Nanobody recognition of the bacterial toxin YoeB

Target, YoeB: MAEKVSKIHYTSHYLKGYAKLPKRIQGKQDKKEQWFRANPFDIRLETHNLQGNLKGFYAYSITRTHRALFRFITPNEVIFYDIGTHSVYK

Starting binder, a nanobody: QVQLVESGGGLVQAGGSLRLSCAASGATVSIFVMTWFRQAPGKEREFVAAVFPDGGITTYLPSVKGRFTISRDNAKNTVYLQMSSLKPEDTAVYYCGGWVQLGGSSGRFKYYWGQGTQVTVSS

Co-folded model of the target and the binder:
Amino acid sequence: MAEKVSKIHYTSHYLKGYAKLPKRIQGKQDKKEQWFRANPFDIRLETHNLQGNLKGFYAYSITRTHRALFRFITPNEVIFYDIGTHSVYK
Amino acid sequence: QVQLVESGGGLVQAGGSLRLSCAASGATVSIFVMTWFRQAPGKEREFVAAVFPDGGITTYLPSVKGRFTISRDNAKNTVYLQMSSLKPEDTAVYYCGGWVQLGGSSGRFKYYWGQGTQVTVSS
């Protein structure tokens, strides 16, 4: 049904954003990333395609307020661009 | 039927340059995420570069960033990989790939691969 994600590439912007998160949120992202690798469209992630200036990007929910922003390189490989609150949409 | 055909590989001395081409037929590359991958003998396939349809955003393997440039010529339905400052560790078969998402809900994709072109960098 859905493709597994076999490789995730991280931008330096993503890594800096991740490092700034509270440890509790880092832990939630680590768990969500496991779900993401198994199925990037797992319903619990609420993955959605973005519009406007971010057309072609996707985001999934870590918490009600935190998101991970990514794009597909192939069906099985992605790049994580940003992580954080609503500012990832800017 | 979509076909991707790579060309431009060959033997080059370290420090040299090559331009790889990936000619597409059966679809317009402008709506595809176009990628280059490479595979050296005894190693797993490795992502090299991607160019996205939206605004031509590009992403590179860190070890080639600054030396390689991916580009797209929509009028010729062709994608290029300009390789400069080549090193022996760049020796590999280089593959062109392309993919597009078919629908919105479950992440269905259609993807295609070329047969590859050999790049050999001698020291």
């Amino acid at each position: 049904m859905a493709e597994k994600v076999s490789k995730i590439h991280y931008t330096s912007h993503y890594l800096k954003g991740y490092a700034k998160l509270p440890k509790r949120i880092q832990g939630k992202q680590d768990k969500k990333e496991q779900w993401f690798r198994a199925n990037p469209f797992d319903i619990r992630l609420e993955t959605h395609n973005l519009q406007g200036n971010l057309k072609g990007f996707y985001a999934y929910s870590i918490t009600r307020t935190h998101r991970a922003l990514f794009r597909f390189i192939t069906p099985n490989e992605v790049i994580f661009y940003d992580i954080g609150t609503h500012s990832v949409y800017k | 039927q979509v076909q991707l055909v790579e060309s431009g590989g060959g033997l080059v001395q370290a420090g040299g340059s090559l331009r790889l081409s990936c000619a597409a037929s059966g679809a317009t590359v402008s709506i595809f995420v176009m990628t280059w991958f490479r595979q050296a003998p005894g190693k797993e396939r490795e992502f090299v570069a991607a160019v996205f349809p939206d605004g031509g955003i590009t992403t590179y393997l860190p070890s080639v960033k600054g030396r390689f440039t991916i580009s797209r010529d929509n009028a010729k339905n062709t994608v290029y990989l300009q390789m400069s400052s080549l090193k022996p560790e760049d020796t590999a078969v280089y593959y062109c790939g392309g993919w597009v998402q078919l629908g919105g809900s479950s992440g269905r994709f259609k993807y295609y691969w070329g047969q590859g072109t050999q790049v050999t960098v001698s020291s």

The site on YoeB comprised strand residues H9, Y58, R71, F72, I73, T74, E77, I79 and Y81, with loop residues F41, N49, K55, G56 and P75. Numbering is sequential along each chain and follows no antibody scheme. All structures and binding outcomes here were computed, not measured. Each design was made from, and compared with, the best so far, called the incumbent. The first incumbent, the starting nanobody, could not be placed reliably on the target.

1. When F109M+Y111F was applied to the binder, predicted binding went down. These CDR3 replacements exchanged a ring for a flexible thioether and removed a hydroxyl. Neither version had a dependable pose, so contacts could not explain the loss.

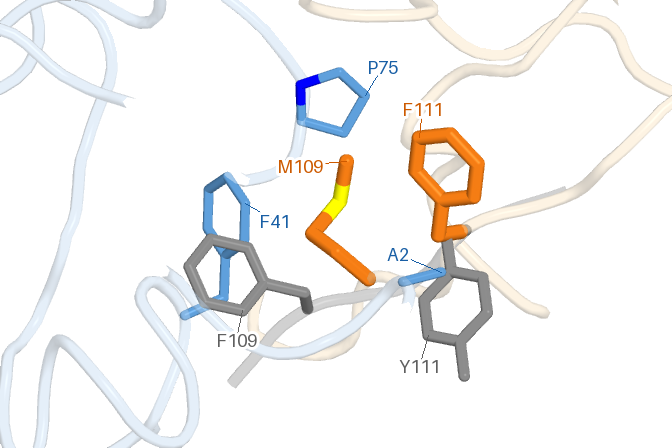
F109M+Y111F near target A2, F41 and P75, with the earlier binder laid onto the new pose (old side chains gray, new ones orange, target residues blue). These views use one predicted model apiece and draw its polar contacts as dashes; the text follows the consensus of the predictions, so the two can differ.

2. The sequence containing Q101L+G107F was predicted to bind about as tightly as the incumbent, which stayed. CDR3 became more hydrophobic, but the binder's placement remained uncertain.

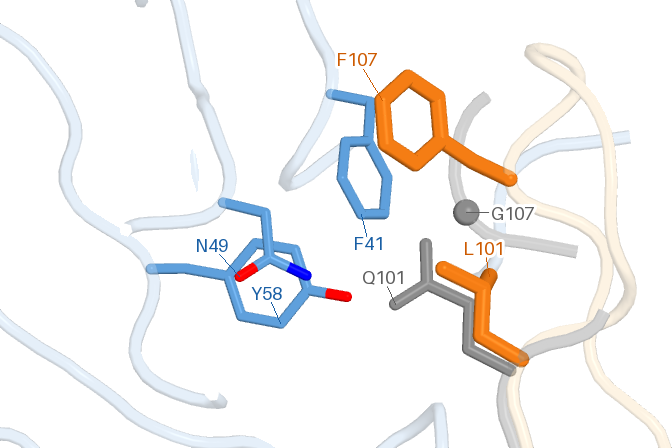
Q101L+G107F with target F41, N49 and Y58.

3. P53Q+F109V was of interest because it impaired modelled binding. CDR2 lost a conformationally restricted proline, and CDR3 traded a ring for a small branched side chain. No trustworthy pose emerged to show which mattered.

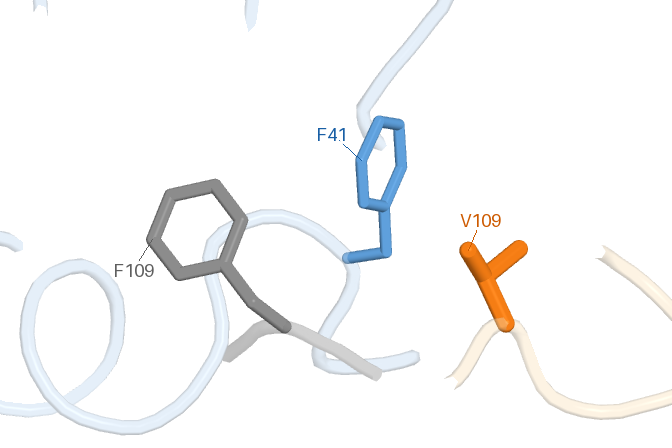
F109V near target F41, the earlier binder overlaid on the new pose.

4. When introduced into the binder, F52W+D54H had little effect on predicted binding. It did give CDR2 an identifiable position: W52 lay against target R71 and I73, while H54 grazed target K55. That was not enough to displace the incumbent.

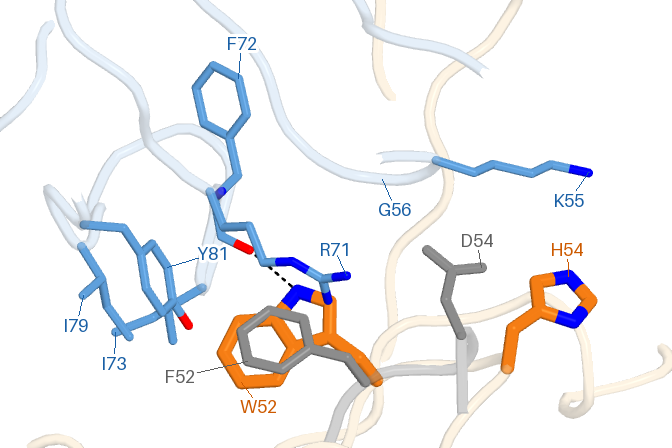
F52W+D54H with target K55, R71, I73 and their neighbors.

5. Introduced together, V33K+F109I was a setback for computed binding. It put a charge at a hydrophobic CDR1 position and removed a CDR3 ring. Either could have been costly, but the pose was too uncertain to tell.

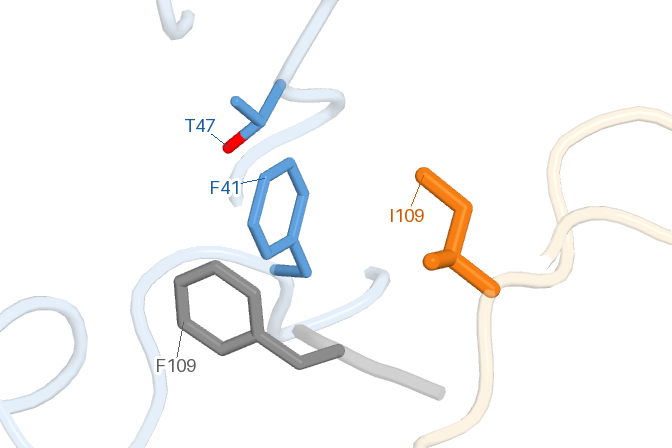
F109I near target F41 and T47, the earlier binder overlaid on the new pose.

6. F52R+F109Y was expected to weaken the complex. The CDR2 phenylalanine became a cation and the CDR3 one gained a hydroxyl, with no reliable contacts before or after to account for the result.

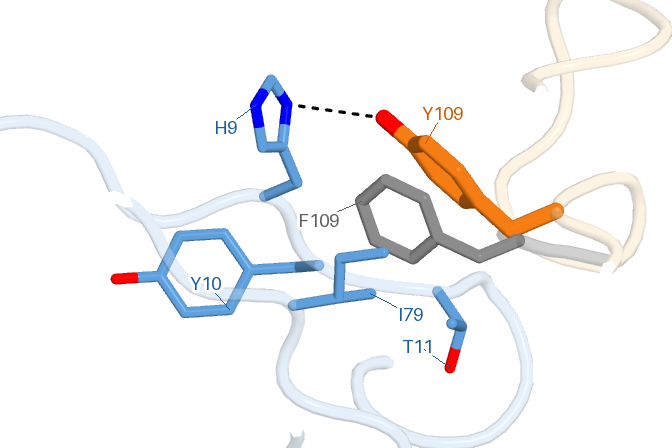
F109Y near target H9, Y10, T11 and I79, the earlier binder overlaid on the new pose.

7. With V33L+F52H applied, predicted binding fell. The CDR1 side chain grew, and the CDR2 ring became smaller and more polar. The binding geometry was again unresolved.

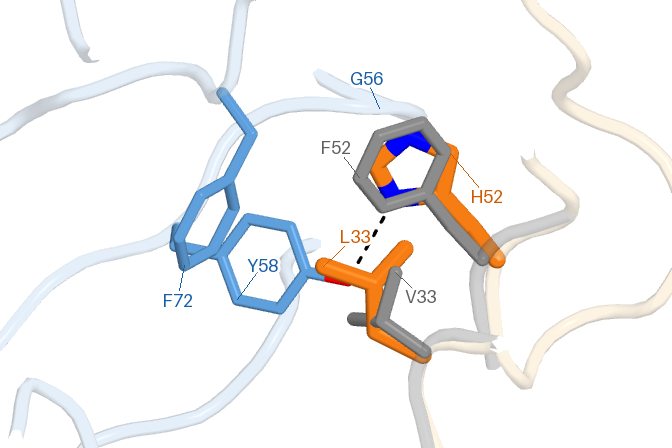
V33L+F52H near target G56, Y58 and F72, the earlier binder overlaid on the new pose.

8. The sequence containing F52K+Y111F was modelled as binding more loosely. Lysine replaced the CDR2 ring and CDR3 lost a hydroxyl, still without a settled pose. Together with designs 6 and 7, this suggested that position 52 disfavored polar side chains, although none was tested alone.

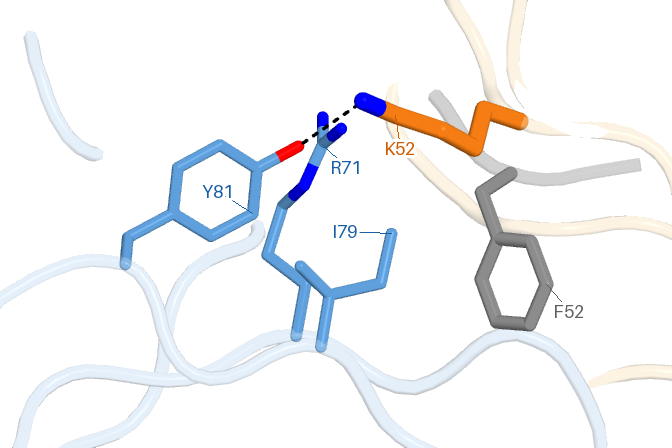
F52K near target R71, I79 and Y81, the earlier binder overlaid on the new pose.

9. D54Y+I57D merited attention because it improved predicted binding, and it became the incumbent. The previously unplaced binder now had a defined pose, with CDR2 residue Y54 resting on target K55 and D57 forming a salt bridge to target R71. In effect, the loop's acid had moved. A ring along the lysine's hydrocarbon stem and a carboxylate facing the arginine plausibly suited this basic patch, though their contributions could not be separated.

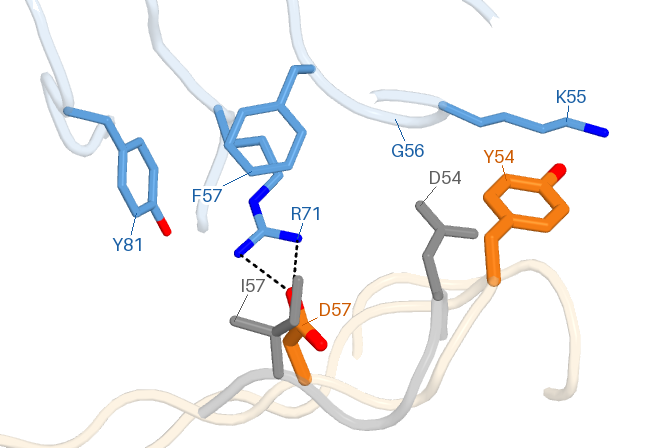
D54Y+I57D with target K55, G56, F57, R71 and Y81.

10. When introduced into the new incumbent, F52I+G104L severely impaired predicted binding. In CDR2, F52 had lain against target R71 and I79, while G104 in CDR3 had only brushed target F41, N49 and Y58. The defined pose vanished. Isoleucine may have been a poor substitute for a flat ring beside arginine, or leucine may have crowded CDR3.

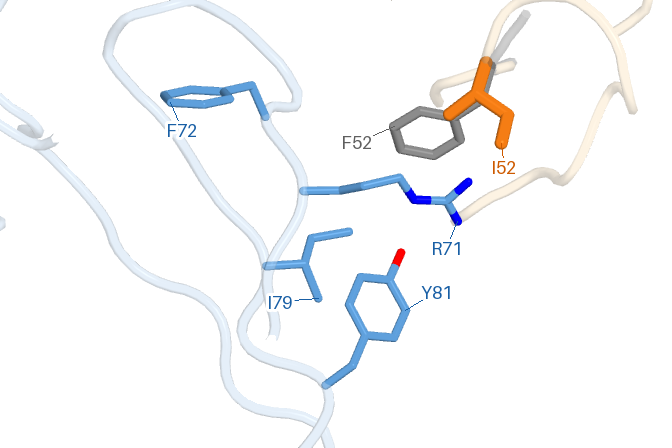
F52I near target R71, F72, I79 and Y81, the variant overlaid on the earlier pose.

11. Introduced into CDR3, W99I+L102Y was an improvement in computed binding and was carried forward. W99 had covered target F72 through P75 and hydrogen-bonded to the I73 backbone. I99 kept I73, T74 and P75 but gave up F72 and the bond. Position 102 made no consistent contact in either form. Elsewhere, binder F47 gained contact with target H9 and binder F52 with target I73, while binder T59 hydrogen-bonded to target Y81. A smaller residue at 99 may have let the surrounding surface settle closer.

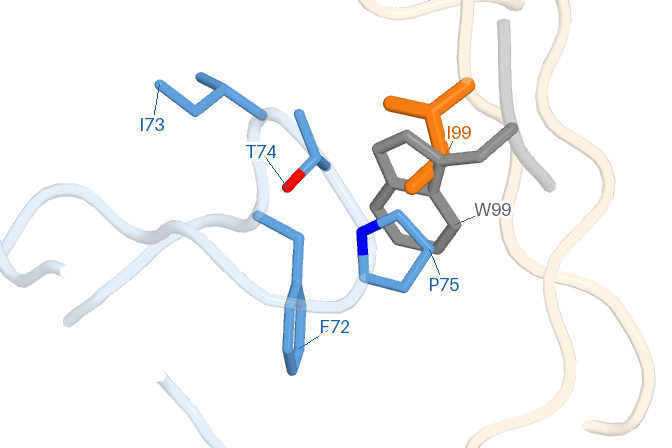
W99I with target F72, I73, T74 and P75.

12. F52L+Y111T was expected to weaken the complex greatly. Binder F52 had touched target R71, I73 and I79, and binder Y111 had leaned on target P75. Without these rings, no reliable pose remained. As in design 10, hydrophobicity alone seemed insufficient at 52, although the shorter side chain at 111 could equally have been responsible.

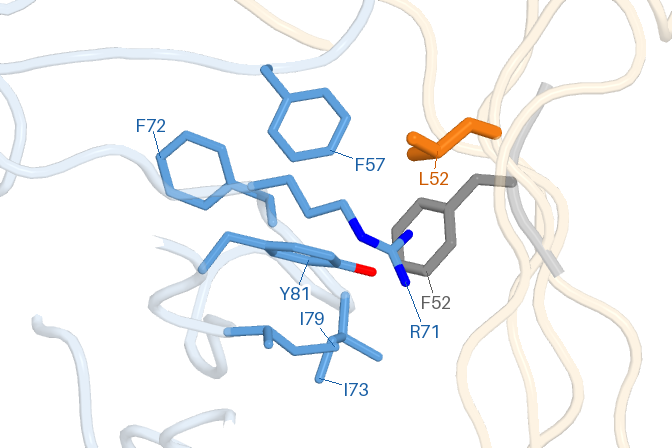
F52L with target R71, I73, I79 and their neighbors.

13. When I99L+F109M was applied, predicted binding rose, giving a new incumbent. In CDR3, L99 regained target F72 while keeping I73, T74 and P75, and M109 met target F72 and P75 as the phenylalanine had. The hydrogen bond from binder T59 to target Y81 disappeared. Leucine's different branching and methionine's flexibility may have improved the nonpolar fit enough to outweigh that loss.

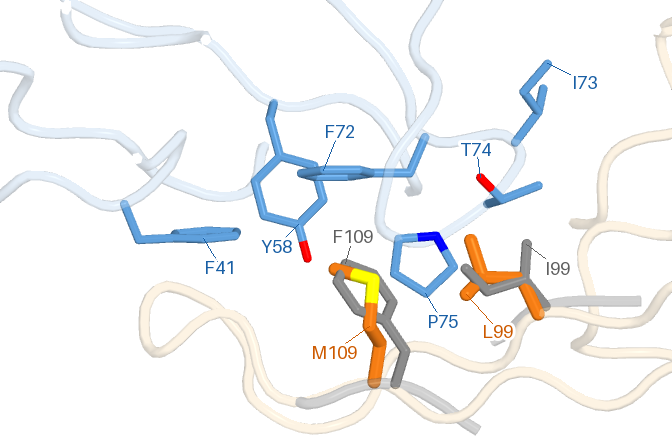
I99L+F109M with target F41, Y58 and F72 through P75.

14. The sequence containing L99F+Y111K was predicted to bind far more loosely. F99 lost target F72. K111 kept target P75 and formed a salt bridge to target E3, but lacked the tyrosine's contact with target T74. Binder T35 and Q101 gained hydrogen bonds to the target's I73 backbone and N49, respectively, while binder F47 left target H9 and binder F52 left target I73. The added polar bonds apparently did not repay the lost packing.

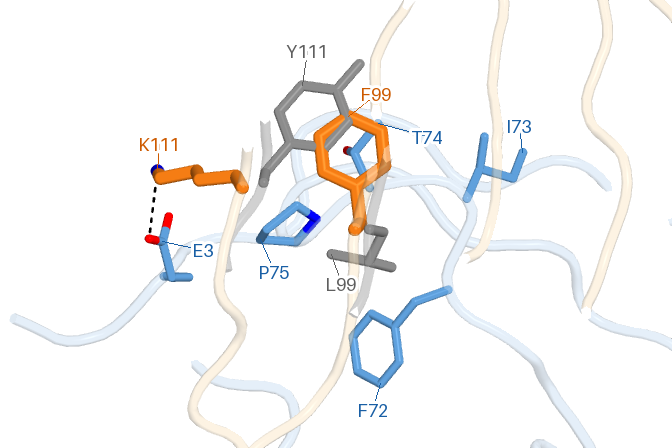
L99F+Y111K with target E3 and F72 through P75.

15. G103N+Y111F was worth examining because it improved modelled binding, and both CDR3 replacements were kept. Position 103 had no persistent contact before or after, and F111 covered target T74 and P75 just as tyrosine had, so the contacts did not explain the gain. The incumbent now carried both replacements that had fared poorly in design 1, suggesting that their value depended on the surrounding sequence.

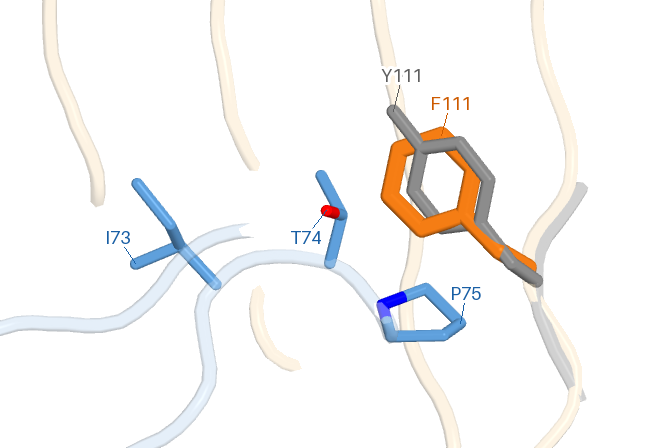
Y111F with target I73, T74 and P75.

16. When introduced into this binder, I31D+M109F sharply reduced predicted binding. The pose shifted. In CDR1, where I31 had lacked a regular partner, D31 made a backbone hydrogen bond with target S12. M109 had nestled among target F41, F72 and P75, whereas F109 met target Y89, and binder F37 lost target E77. Since earlier incumbents had accommodated F109, the ring alone was not clearly to blame.

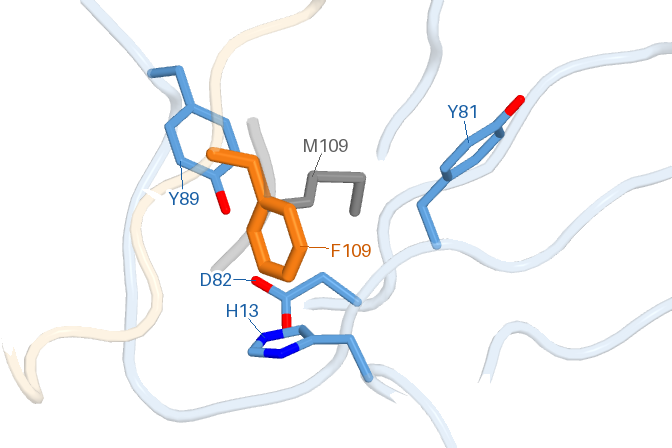
M109F near target H13, Y81, D82 and Y89, the earlier binder overlaid on the new pose.

17. Introduced into CDR2, F52K+Y54V was a large setback for computed binding. It removed the rings that had met target R71, I73 and I79 (from 52) and K55 (from 54), and the binder could no longer be placed with confidence. Lost surface and repulsion between the new lysine and target R71 were both plausible causes.

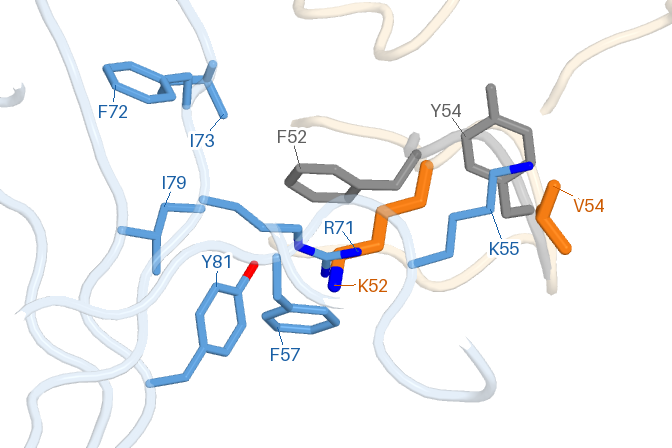
F52K+Y54V near target K55, R71, I73 and I79, the variant overlaid on the earlier pose.

18. T59V+R108T was expected to weaken the complex. In CDR2, valine touched target I79 as threonine had, and CDR3 position 108 had no lasting contact either way. The missing hydroxyl or charge may have mattered indirectly, but the contacts offered no explanation.

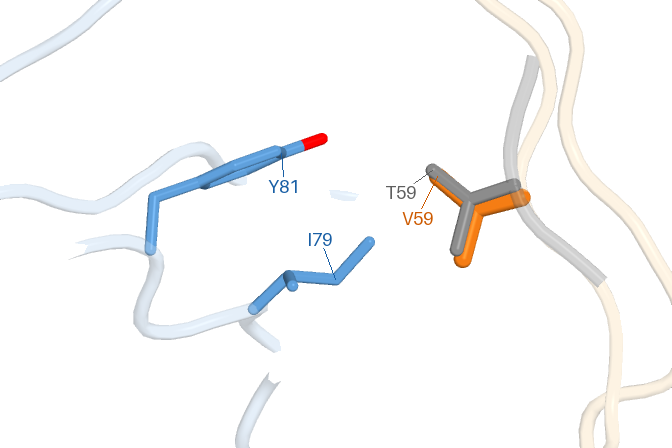
T59V with target I79 and Y81.

The best design overall was design 15, which carried D54Y+I57D+W99L+L102Y+G103N+F109M+Y111F. Its predicted binding was far better than that of the starting nanobody, and its interface was modelled with confidence.

Final sequence: QVQLVESGGGLVQAGGSLRLSCAASGATVSIFVMTWFRQAPGKEREFVAAVFPYGGDTTYLPSVKGRFTISRDNAKNTVYLQMSSLKPEDTAVYYCGGLVQYNGSSGRMKFYWGQGTQVTVSS

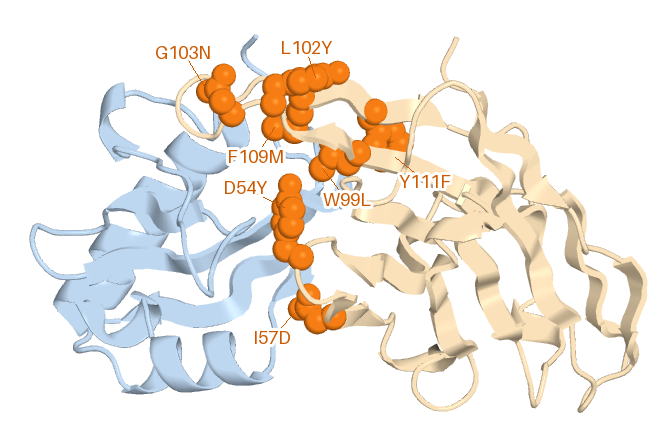
The whole final complex, with the target pale blue, the binder pale orange and side chains that differ from the start as orange spheres.

The predictions favored a nonpolar cover over the target's F72 to P75 stretch. In CDR3, this meant leucine at 99 spanning the stretch, methionine at 109 against target F41, F72 and P75, and phenylalanine at 111 over target T74 and P75. Binder V33, T35 and F47 gathered around target I73. From the framework, F47 also reached target H9 and F37 met target T74 and E77, while Q101 in CDR3 hydrogen-bonded to target Y58.

In CDR2, they favored an aromatic ring at 52 against target R71, I73 and I79, tyrosine at 54 along target K55, an acid at 57 paired with target R71, and threonine at 59 beside target I79. They disfavored designs with aliphatic or polar replacements at 52, bulky rings at 99 or no ring at 111, and those that bought polar bonds at the expense of packing. Because every replacement came with a partner, these preferences remained inferences from combinations.